The target is a riboflavin kinase-like protein from Metazoa.

Target sequence: MATTPDTAKPPTKPLSLPLYVRGTVVKGLGRGNKDLGIPTANLDDGAIASLPSDFDNGIYYGWASVDRTDVHKMVMSVGYNPHYGNRKKSMEAHLIHEFPEDFYGSELSIVVVDFLRDEKSFPSLEALIAAIHADINGASINLDRNDKYLKIKQSPFFQRETTKEEEGTTDAVPAST

Starting binder sequence: MKKEFIKFVEKLFEFFKKRKDHDKEDLDELIEFAEKNGIYDIFKKFLTDEEIEEMLEDPEGFQRFLTRLIIFLIFDLNQ

Predicted structure:
């Protein structure tokens, strides 16, 4: 467990940031209902199992890409989900981009660049909404204004083998899409 | 976000403020409100019947679900 109850100290950055993670998009909310599911960019269990053991729960941000197309800003919630087995972490990435269709089964590439805050309980819906808007706004500002983070947006990690690789003829020649 | 959905979520917050002391009668009233206003049908688009039940019986689970849903809705509405 990344944090114990009620740790009030200012958050410390996990040792492994920036963290590069790749996995498959699975259904988030409504996962147990075959007819419904909210198209969130949840990572599969294999990707979650690859996290460093000291990756604390909380709200993070960074960059994400579906199928190594455009790179979008992302806010990520990391925590335990009681419905899905109590002790397994969940990573739910929320891309700041409107997708016309769901992309279950697509590849999700994520670079988590920074930690925003610990998990919190809120006394009201108004307080929760305000906190989430602050998270999104703060993440967006930091991503747009930090040269180190902007450089990560251009990382080969997000590129298909045929575009930004050292040109010359790597084995990535047949990459379409 | 629709006003009726927001009002229902606010009623859920009030219900879960009593998380250790909430009354089953209060739960039934909340469900009846959601059914009469078509809100329950909205939740069923996102959650299975089992997930709804778990949410209503687990205050910490409710906060996590709501955080996830509100983040999703804010991102969807902003883009």
């Amino acid at each position: 467990m990344a944090t114990t109850p009620d740790t009030a100290k200012p958050p410390t950055k996990p040792l492994s940031l920036p963290l590069y993670v790749r996995g498959t998009v699975v259904k988030g909310l409504g996962r147990g209902n075959k007819d419904l599911g909210i198209p969130t960019a949840n990572l599969d269990d294999g990707a979650i199992a690859s996290l460093p053991s000291d990756f604390d729960n909380g709200i993070y941000y960074g960059w994400a890409s579906v199928d190594r197309t455009d790179v979008h800003k992302m806010v990520m919630s990391v925590g335990y989900n009681p419905h899905y087995g109590n002790r397994k972490k969940s990573m739910e990435a929320h891309l700041i981009h409107e997708f016309p269709e769901d992309f279950y089964g697509s590849e999700l590439s994520i670079v988590v660049v920074d930690f925003l805050r610990d998990e919190k309980s809120f006394p009201s819906l108004e307080a929760l909404i305000a906190a989430i808007h602050a998270d999104i706004n703060g993440a967006s500002i930091n991503l747009d204004r930090n040269d180190k983070y902007l450089k990560i947006k251009q990382s080969p990690f997000f590129q298909r083998e045929t575009t930004k690789e050292e040109e010359g003829t790597t084995d990535a020649v047949p990459a379409s899409t | 976000m629709k006003k009726e959905f927001i009002k229902f979520v606010e009623k859920l917050f009030e219900f879960f403020k009593k998380r250790k002391d909430h009354d089953k009668e209060d739960l039934d009233e909340l469900i009846e409100f959601a059914e009469k206003n078509g809100i329950y049908d909205i939740f069923k688009k996102f959650l299975t019947d089992e997930e709804i039940e778990e949410m209503l019986e687990d205050p910490e689970g409710f906060q996590r679900f709501l955080t996830r849903l509100i983040i999703f809705l804010i991102f969807d509405l902003n883009q």

All structures and binding outcomes described here are computed, not measured.

Trial 1 makes D58I + Q79N, and binding is expected to be weaker than for the starting design, which remains the baseline. Both are binder loop positions: Asp58 grazes target Pro82, and Gln79 rests against target His97 and Glu98. The variant cannot be placed reliably on the target, and neither edit can be blamed alone.

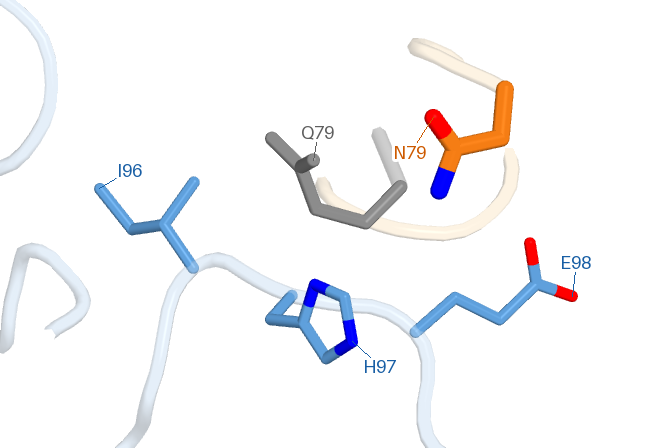
Q79N near target Ile96, His97 and Glu98, with the variant laid onto the earlier pose, the old side chain gray, the new one orange and target residues blue. Only one of the repeated predictions is pictured each time, with dashes for its possible hydrogen bonds; the discussion ignores those that don't recur across predictions.

In trial 2, F13W leaves predicted binding steady. Phe13, in the binder's first helix, lies against target Ser124 and Leu125. Tryptophan keeps both and reaches target Phe122, while binder Phe65 and Leu66 lose hydrophobic contacts. The larger ring seems to fit without a net benefit, and the baseline keeps Phe13.

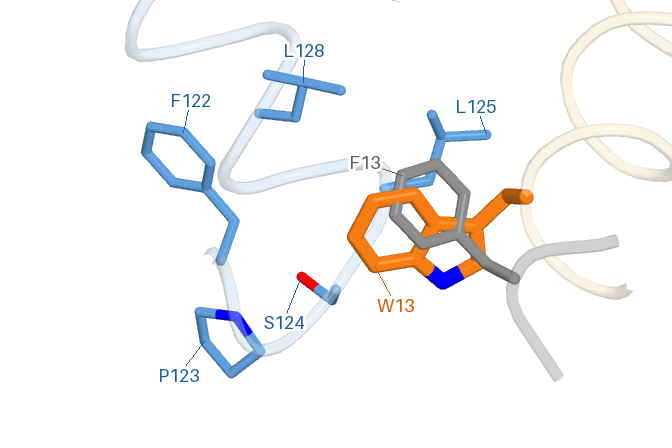
F13W beside target Phe122, Pro123, Ser124, Leu125 and Leu128.

Trial 3, R68K + I71R, roughly matches the baseline in modelled binding and is not kept. Both edits are in the binder's fifth helix. Lys68 preserves the salt bridge to target Glu92 but lets go of target Leu29. Arg71 still meets target His94 and Ile132, probably through its long carbon stem, though its charge approaches that of target Arg117. Binder Arg64 also loses its salt bridge to target Glu119, a loss that new packing elsewhere may offset.

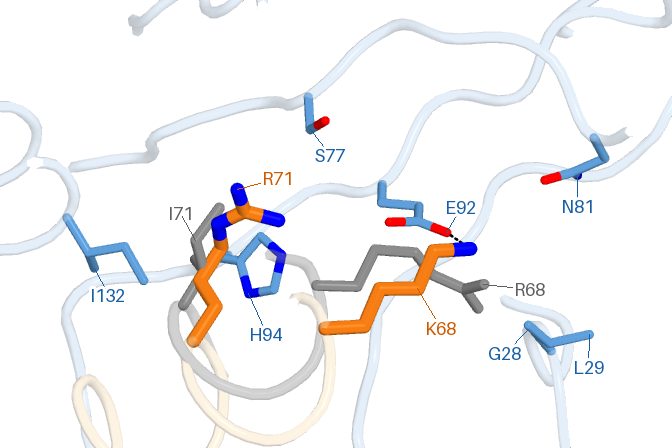
R68K + I71R with target residues including Leu29, Glu92, His94 and Ile132.

With E10D + I70R in trial 4, predicted binding moves downward, so the baseline stands. Binder Glu10, in the first helix, only brushes target Leu125, whereas Ile70, in the fifth, nestles among target Leu125, Leu128, Ile129 and Ile132. Putting a charge into that hydrophobic patch is the likelier cause, but the edits are not separated and the variant has no dependable bound structure.

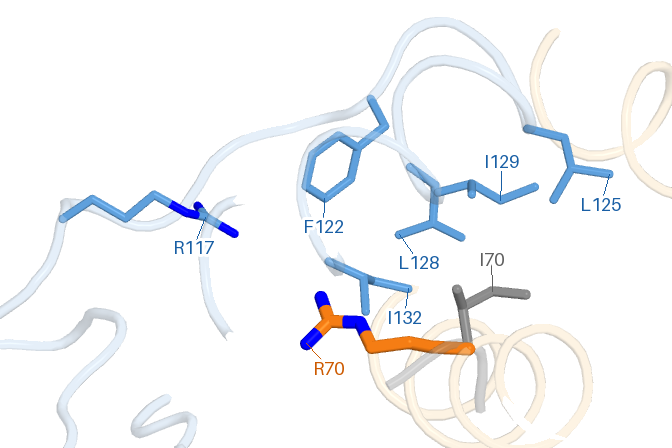
I70R among target Arg117, Phe122, Leu125, Leu128, Ile129 and Ile132.

Given E51A in trial 5, binding is expected to be essentially unaltered, and the edit is dropped. Glu51, in the binder's fourth helix, leans on target His83. Alanine removes the charge and most of the side chain, which suggests that this contact contributes little, although the variant's placement is uncertain.

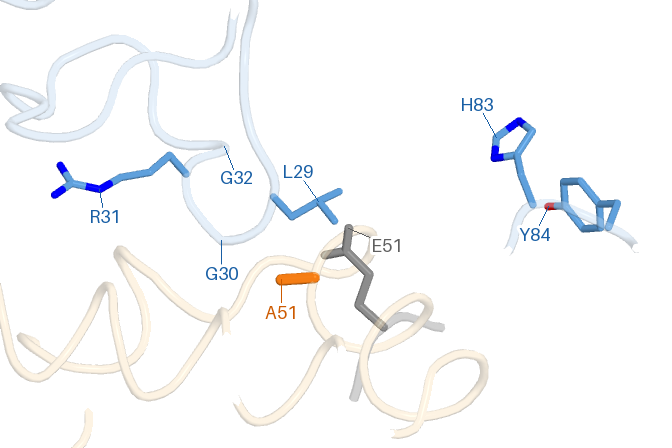
E51A with target Leu29 to Gly32, His83 and Tyr84.

For Q79Y in trial 6, computed binding holds steady. The binder's terminal residue leaves target His97 and Glu98 and sets its new ring against target Ile129, while binder Ile74 loses target Ile136. This looks like an even exchange of contacts, and Gln79 stays.

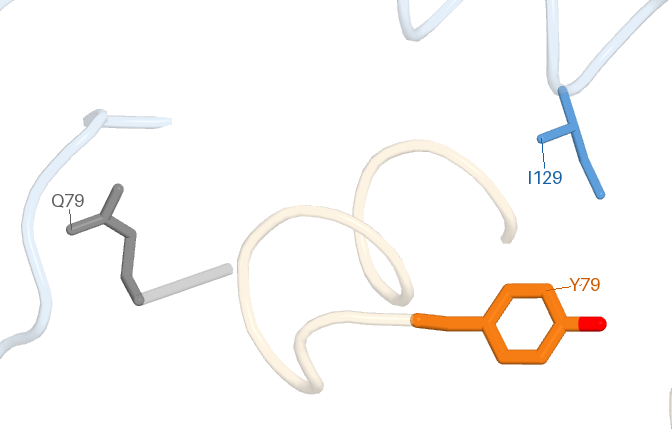
Q79Y beside target Ile129, with the old binder laid onto the new pose.

Trial 7, N78Y, is predicted to bind about as well as the baseline and is not adopted. Asn78, at the end of the binder's fifth helix, has no persistent partner on the target. The variant's position is unresolved, so it is unclear whether tyrosine finds one.

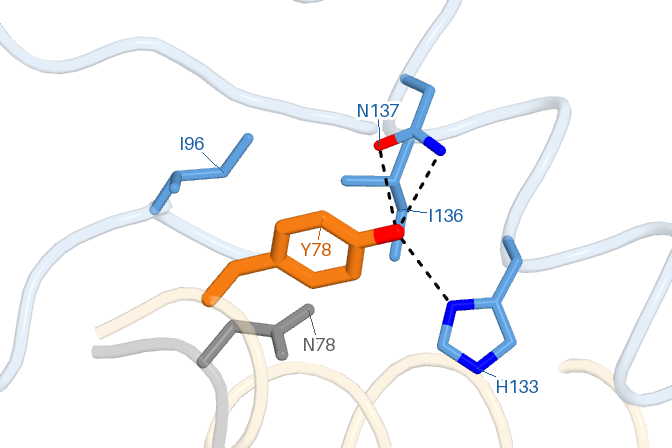
N78Y near target Ile96, His133, Ile136 and Asn137.

After F46V in trial 8, modelled binding moves neither up nor down, and Phe46 is retained. This residue of the binder's third helix forms a backbone-to-backbone hydrogen bond with target Gly30; valine instead touches target Leu29. A smaller hydrophobic side chain appears adequate beside this target loop.

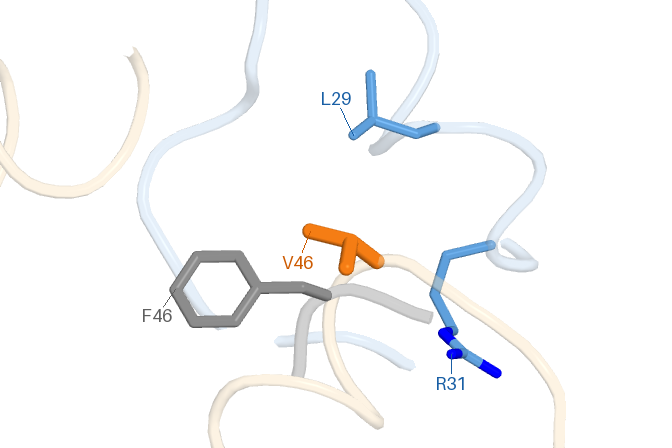
F46V near target Leu29 and Arg31, with the old binder laid onto the new pose.

Given F13T in trial 9, expected binding is diminished, and the edit is discarded. It removes the ring that covers target Ser124 and Leu125, and no trustworthy bound structure emerges. Since tryptophan is tolerated here and small, polar threonine is not, the position probably needs a broad nonpolar surface.

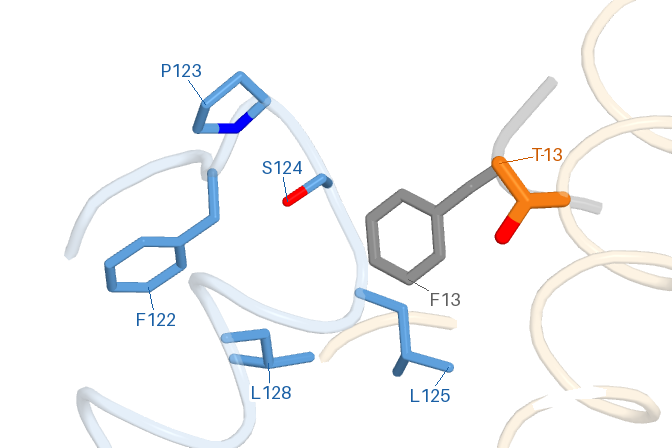
F13T beside target Phe122, Pro123, Ser124, Leu125 and Leu128.

For D41E + L66I in trial 10, predicted binding is higher, and the pair enters the baseline. Binder position 41, in the third helix, has no lasting target contact before or after. In the fifth helix, Ile66 touches target Leu128 more lightly than leucine does, but binder Thr67 now meets that residue. Binder Glu54 gains target Pro82, and binder Ile74 trades target Ile136 for Ile129. The differently branched side chain may let the helix settle better, though neither edit is tested alone.

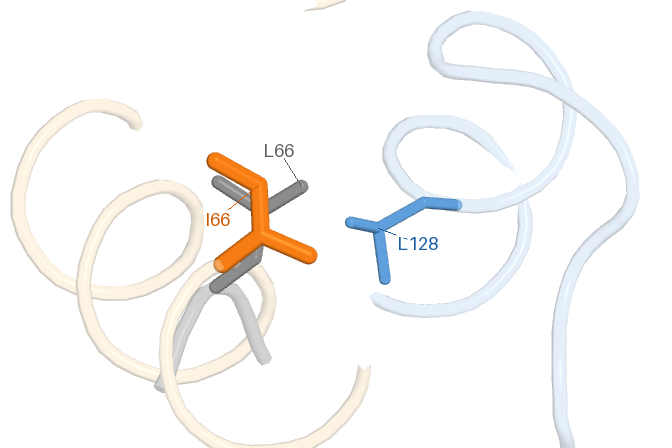
L66I next to target Leu128.

Trial 11, T48F, underperforms the new baseline in predicted binding and is set aside. Neither threonine nor phenylalanine engages the target consistently from this binder loop. Contacts shift around binder Phe13, Gln63 and Arg64, with both gains and losses, but they do not clearly explain the decline.

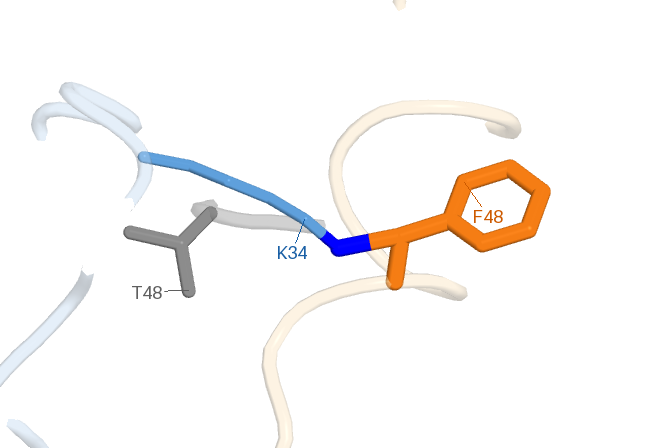
T48F with target Lys34, the old binder laid onto the new pose.

After G61V in trial 12, modelled binding moves upward, and Val61 joins the baseline. Gly61, early in the binder's fifth helix, offers the target no stable contact. Valine reaches target Pro82, which binder Glu54 gives up. A small hydrophobic side chain plausibly suits the nonpolar proline ring, and replacing glycine may also make the helix less flexible.

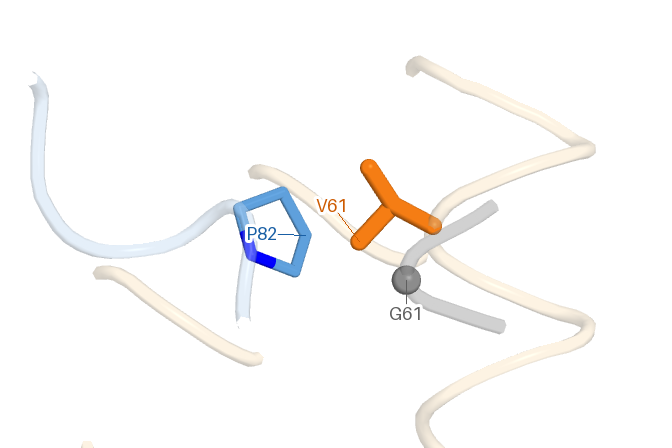
G61V next to target Pro82.

Given F43K + E50Q in trial 13, binding is expected to be greatly diminished, and both edits are rejected. Binder Glu50, in the fourth helix, contacts target His83, while Phe43, in the third, has no regular target partner. Lysine there might disrupt the binder's own hydrophobic core, but with paired edits and no reliable placement, that remains a guess.

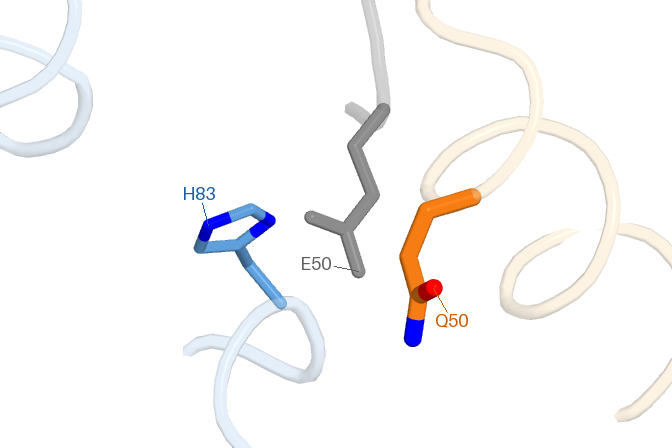
E50Q near target His83, with the variant laid onto the earlier pose.

For F75I in trial 14, computed binding is higher, and the edit is carried forward. Phe75, in the binder's fifth helix, touches target Val75, His94, Leu95, Ile96 and Ile136. Isoleucine keeps only His94, Ile96 and Ile136, yet the rest of the helix gains: Ile74 recovers target Ile136, Ile70 adds contact with target Ile129, and Arg64 hydrogen-bonds to target Asn81. A more compact hydrophobic residue may let the whole helix sit closer.

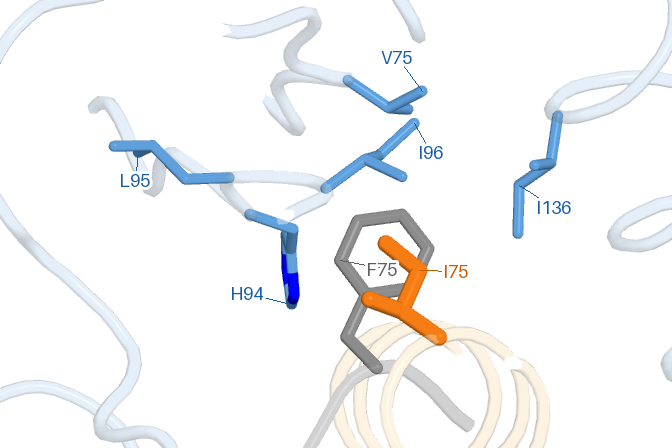
F75I among target Val75, His94, Leu95, Ile96 and Ile136.

Trial 15, E54Q, is on a par with the baseline in predicted binding and is not kept. Glu54, in the binder's fourth helix, by now lies against target Pro82 again and forms a salt bridge with target Arg87. Neutral glutamine loses the bridge and only skims the proline, while binder Phe46 gains contact with target Gly30. The charge pair seems dispensable.

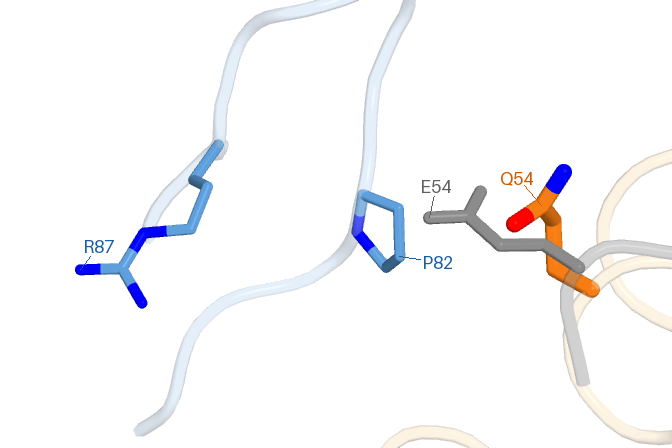
E54Q beside target Pro82 and Arg87.

Trial 16 applies T48F to the current baseline, and predicted binding moves downward. Binder Thr48 just reaches target Arg31, whereas phenylalanine now lodges against target Leu29, Asn81 and Pro82. Among other shifts, binder Phe13 and Gln63 lose their contacts with target Phe122, and binder Thr67 loses target Leu128. Because this edit hurts with or without contacts of its own, a bulky ring in the loop may disturb how the helices meet the target. Thr48 stays.

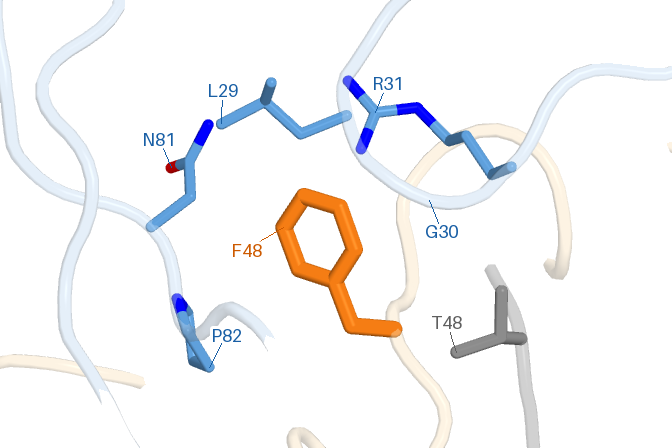
T48F with target Leu29, Gly30, Arg31, Asn81 and Pro82.

Given R64N in trial 17, weaker binding is expected, and the baseline keeps Arg64. From the binder's fifth helix, arginine hydrogen-bonds to target Ser77, Asn81 and Ser90, lies over Gly79 and pairs with Glu119. Asparagine retains Gly79 and Asn81 and adds a bond to the backbone of target Tyr80, but loses the serines and the salt bridge. Arginine's reach and charge probably both help, and new polar contacts from binder Glu54 and Glu60 apparently do not compensate.

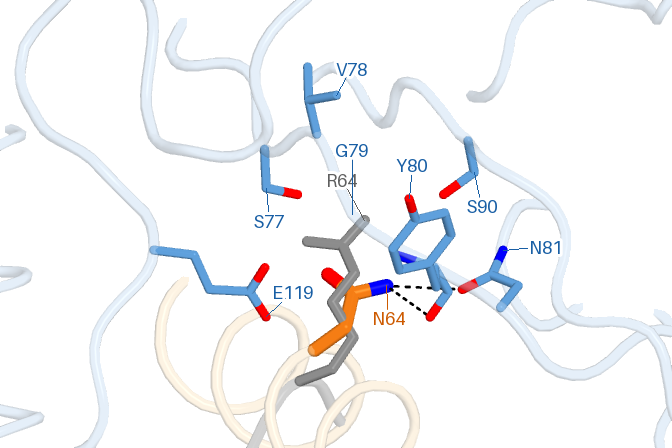
R64N among target Ser77 to Asn81, Ser90 and Glu119.

For L47W in trial 18, modelled binding is steady, and the edit is left out. Binder Leu47, in a loop, has no sustained target contact, while tryptophan reaches target Leu29. Nearby binder residues gain contacts too, but binder Arg68 loses Leu29, Arg64 loses its bond to target Asn81, and Glu10 leaves target Leu125. The gains and losses appear to cancel.

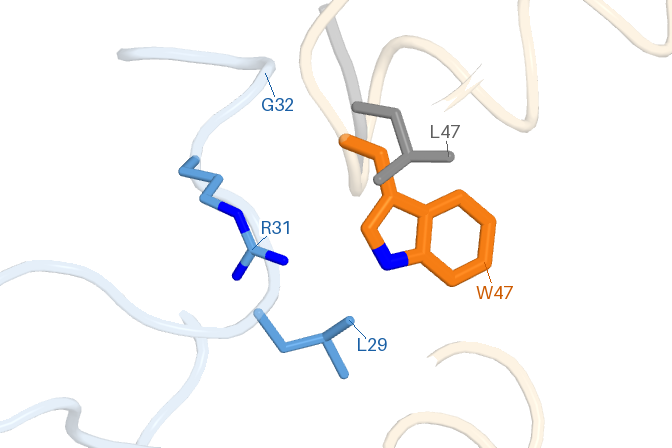
L47W near target Leu29, Arg31 and Gly32.

The best design overall is the baseline reached in trial 14, carrying D41E + G61V + L66I + F75I. It is predicted to bind far better than the starting design, with moderate confidence in the modelled interface.

Final binder sequence: MKKEFIKFVEKLFEFFKKRKDHDKEDLDELIEFAEKNGIYEIFKKFLTDEEIEEMLEDPEVFQRFITRLIIFLIIDLNQ

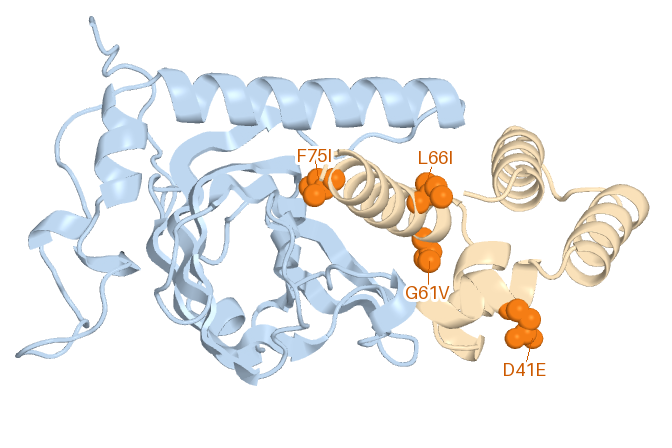
The whole final complex, with the target pale blue, the binder pale orange and the side chains that differ from the start as orange spheres.

Against this target, the predictions favor an interface carried mainly by the binder's fifth helix. Branched hydrophobic residues at positions 66, 70 and 74 meet the target helix running from Leu125 to Ile136, while binder Ile71 and Ile75 adjoin target His94, and binder Phe72 covers target Leu36, Ile38 and Thr40. The clearest single gains come from isoleucine in place of phenylalanine at binder position 75, and from valine at 61, facing target Pro82. In the first helix, position 13 favors a large aromatic residue beside target Ser124 and Leu125.

For polar contacts, the predictions favor arginine at binder position 64, reaching target Ser77, Ser90 and Glu119, and accept arginine or lysine at 68, opposite target Glu92. Binder positions 46, 47, 51, 54, 78 and 79 each tolerate an edit without a predicted gain. The edits to avoid are threonine at 13, phenylalanine at 48 and asparagine at 64. The pairs D58I + Q79N, E10D + I70R and especially F43K + E50Q are also disfavored, which suggests, less certainly, keeping positions 43 and 70 hydrophobic.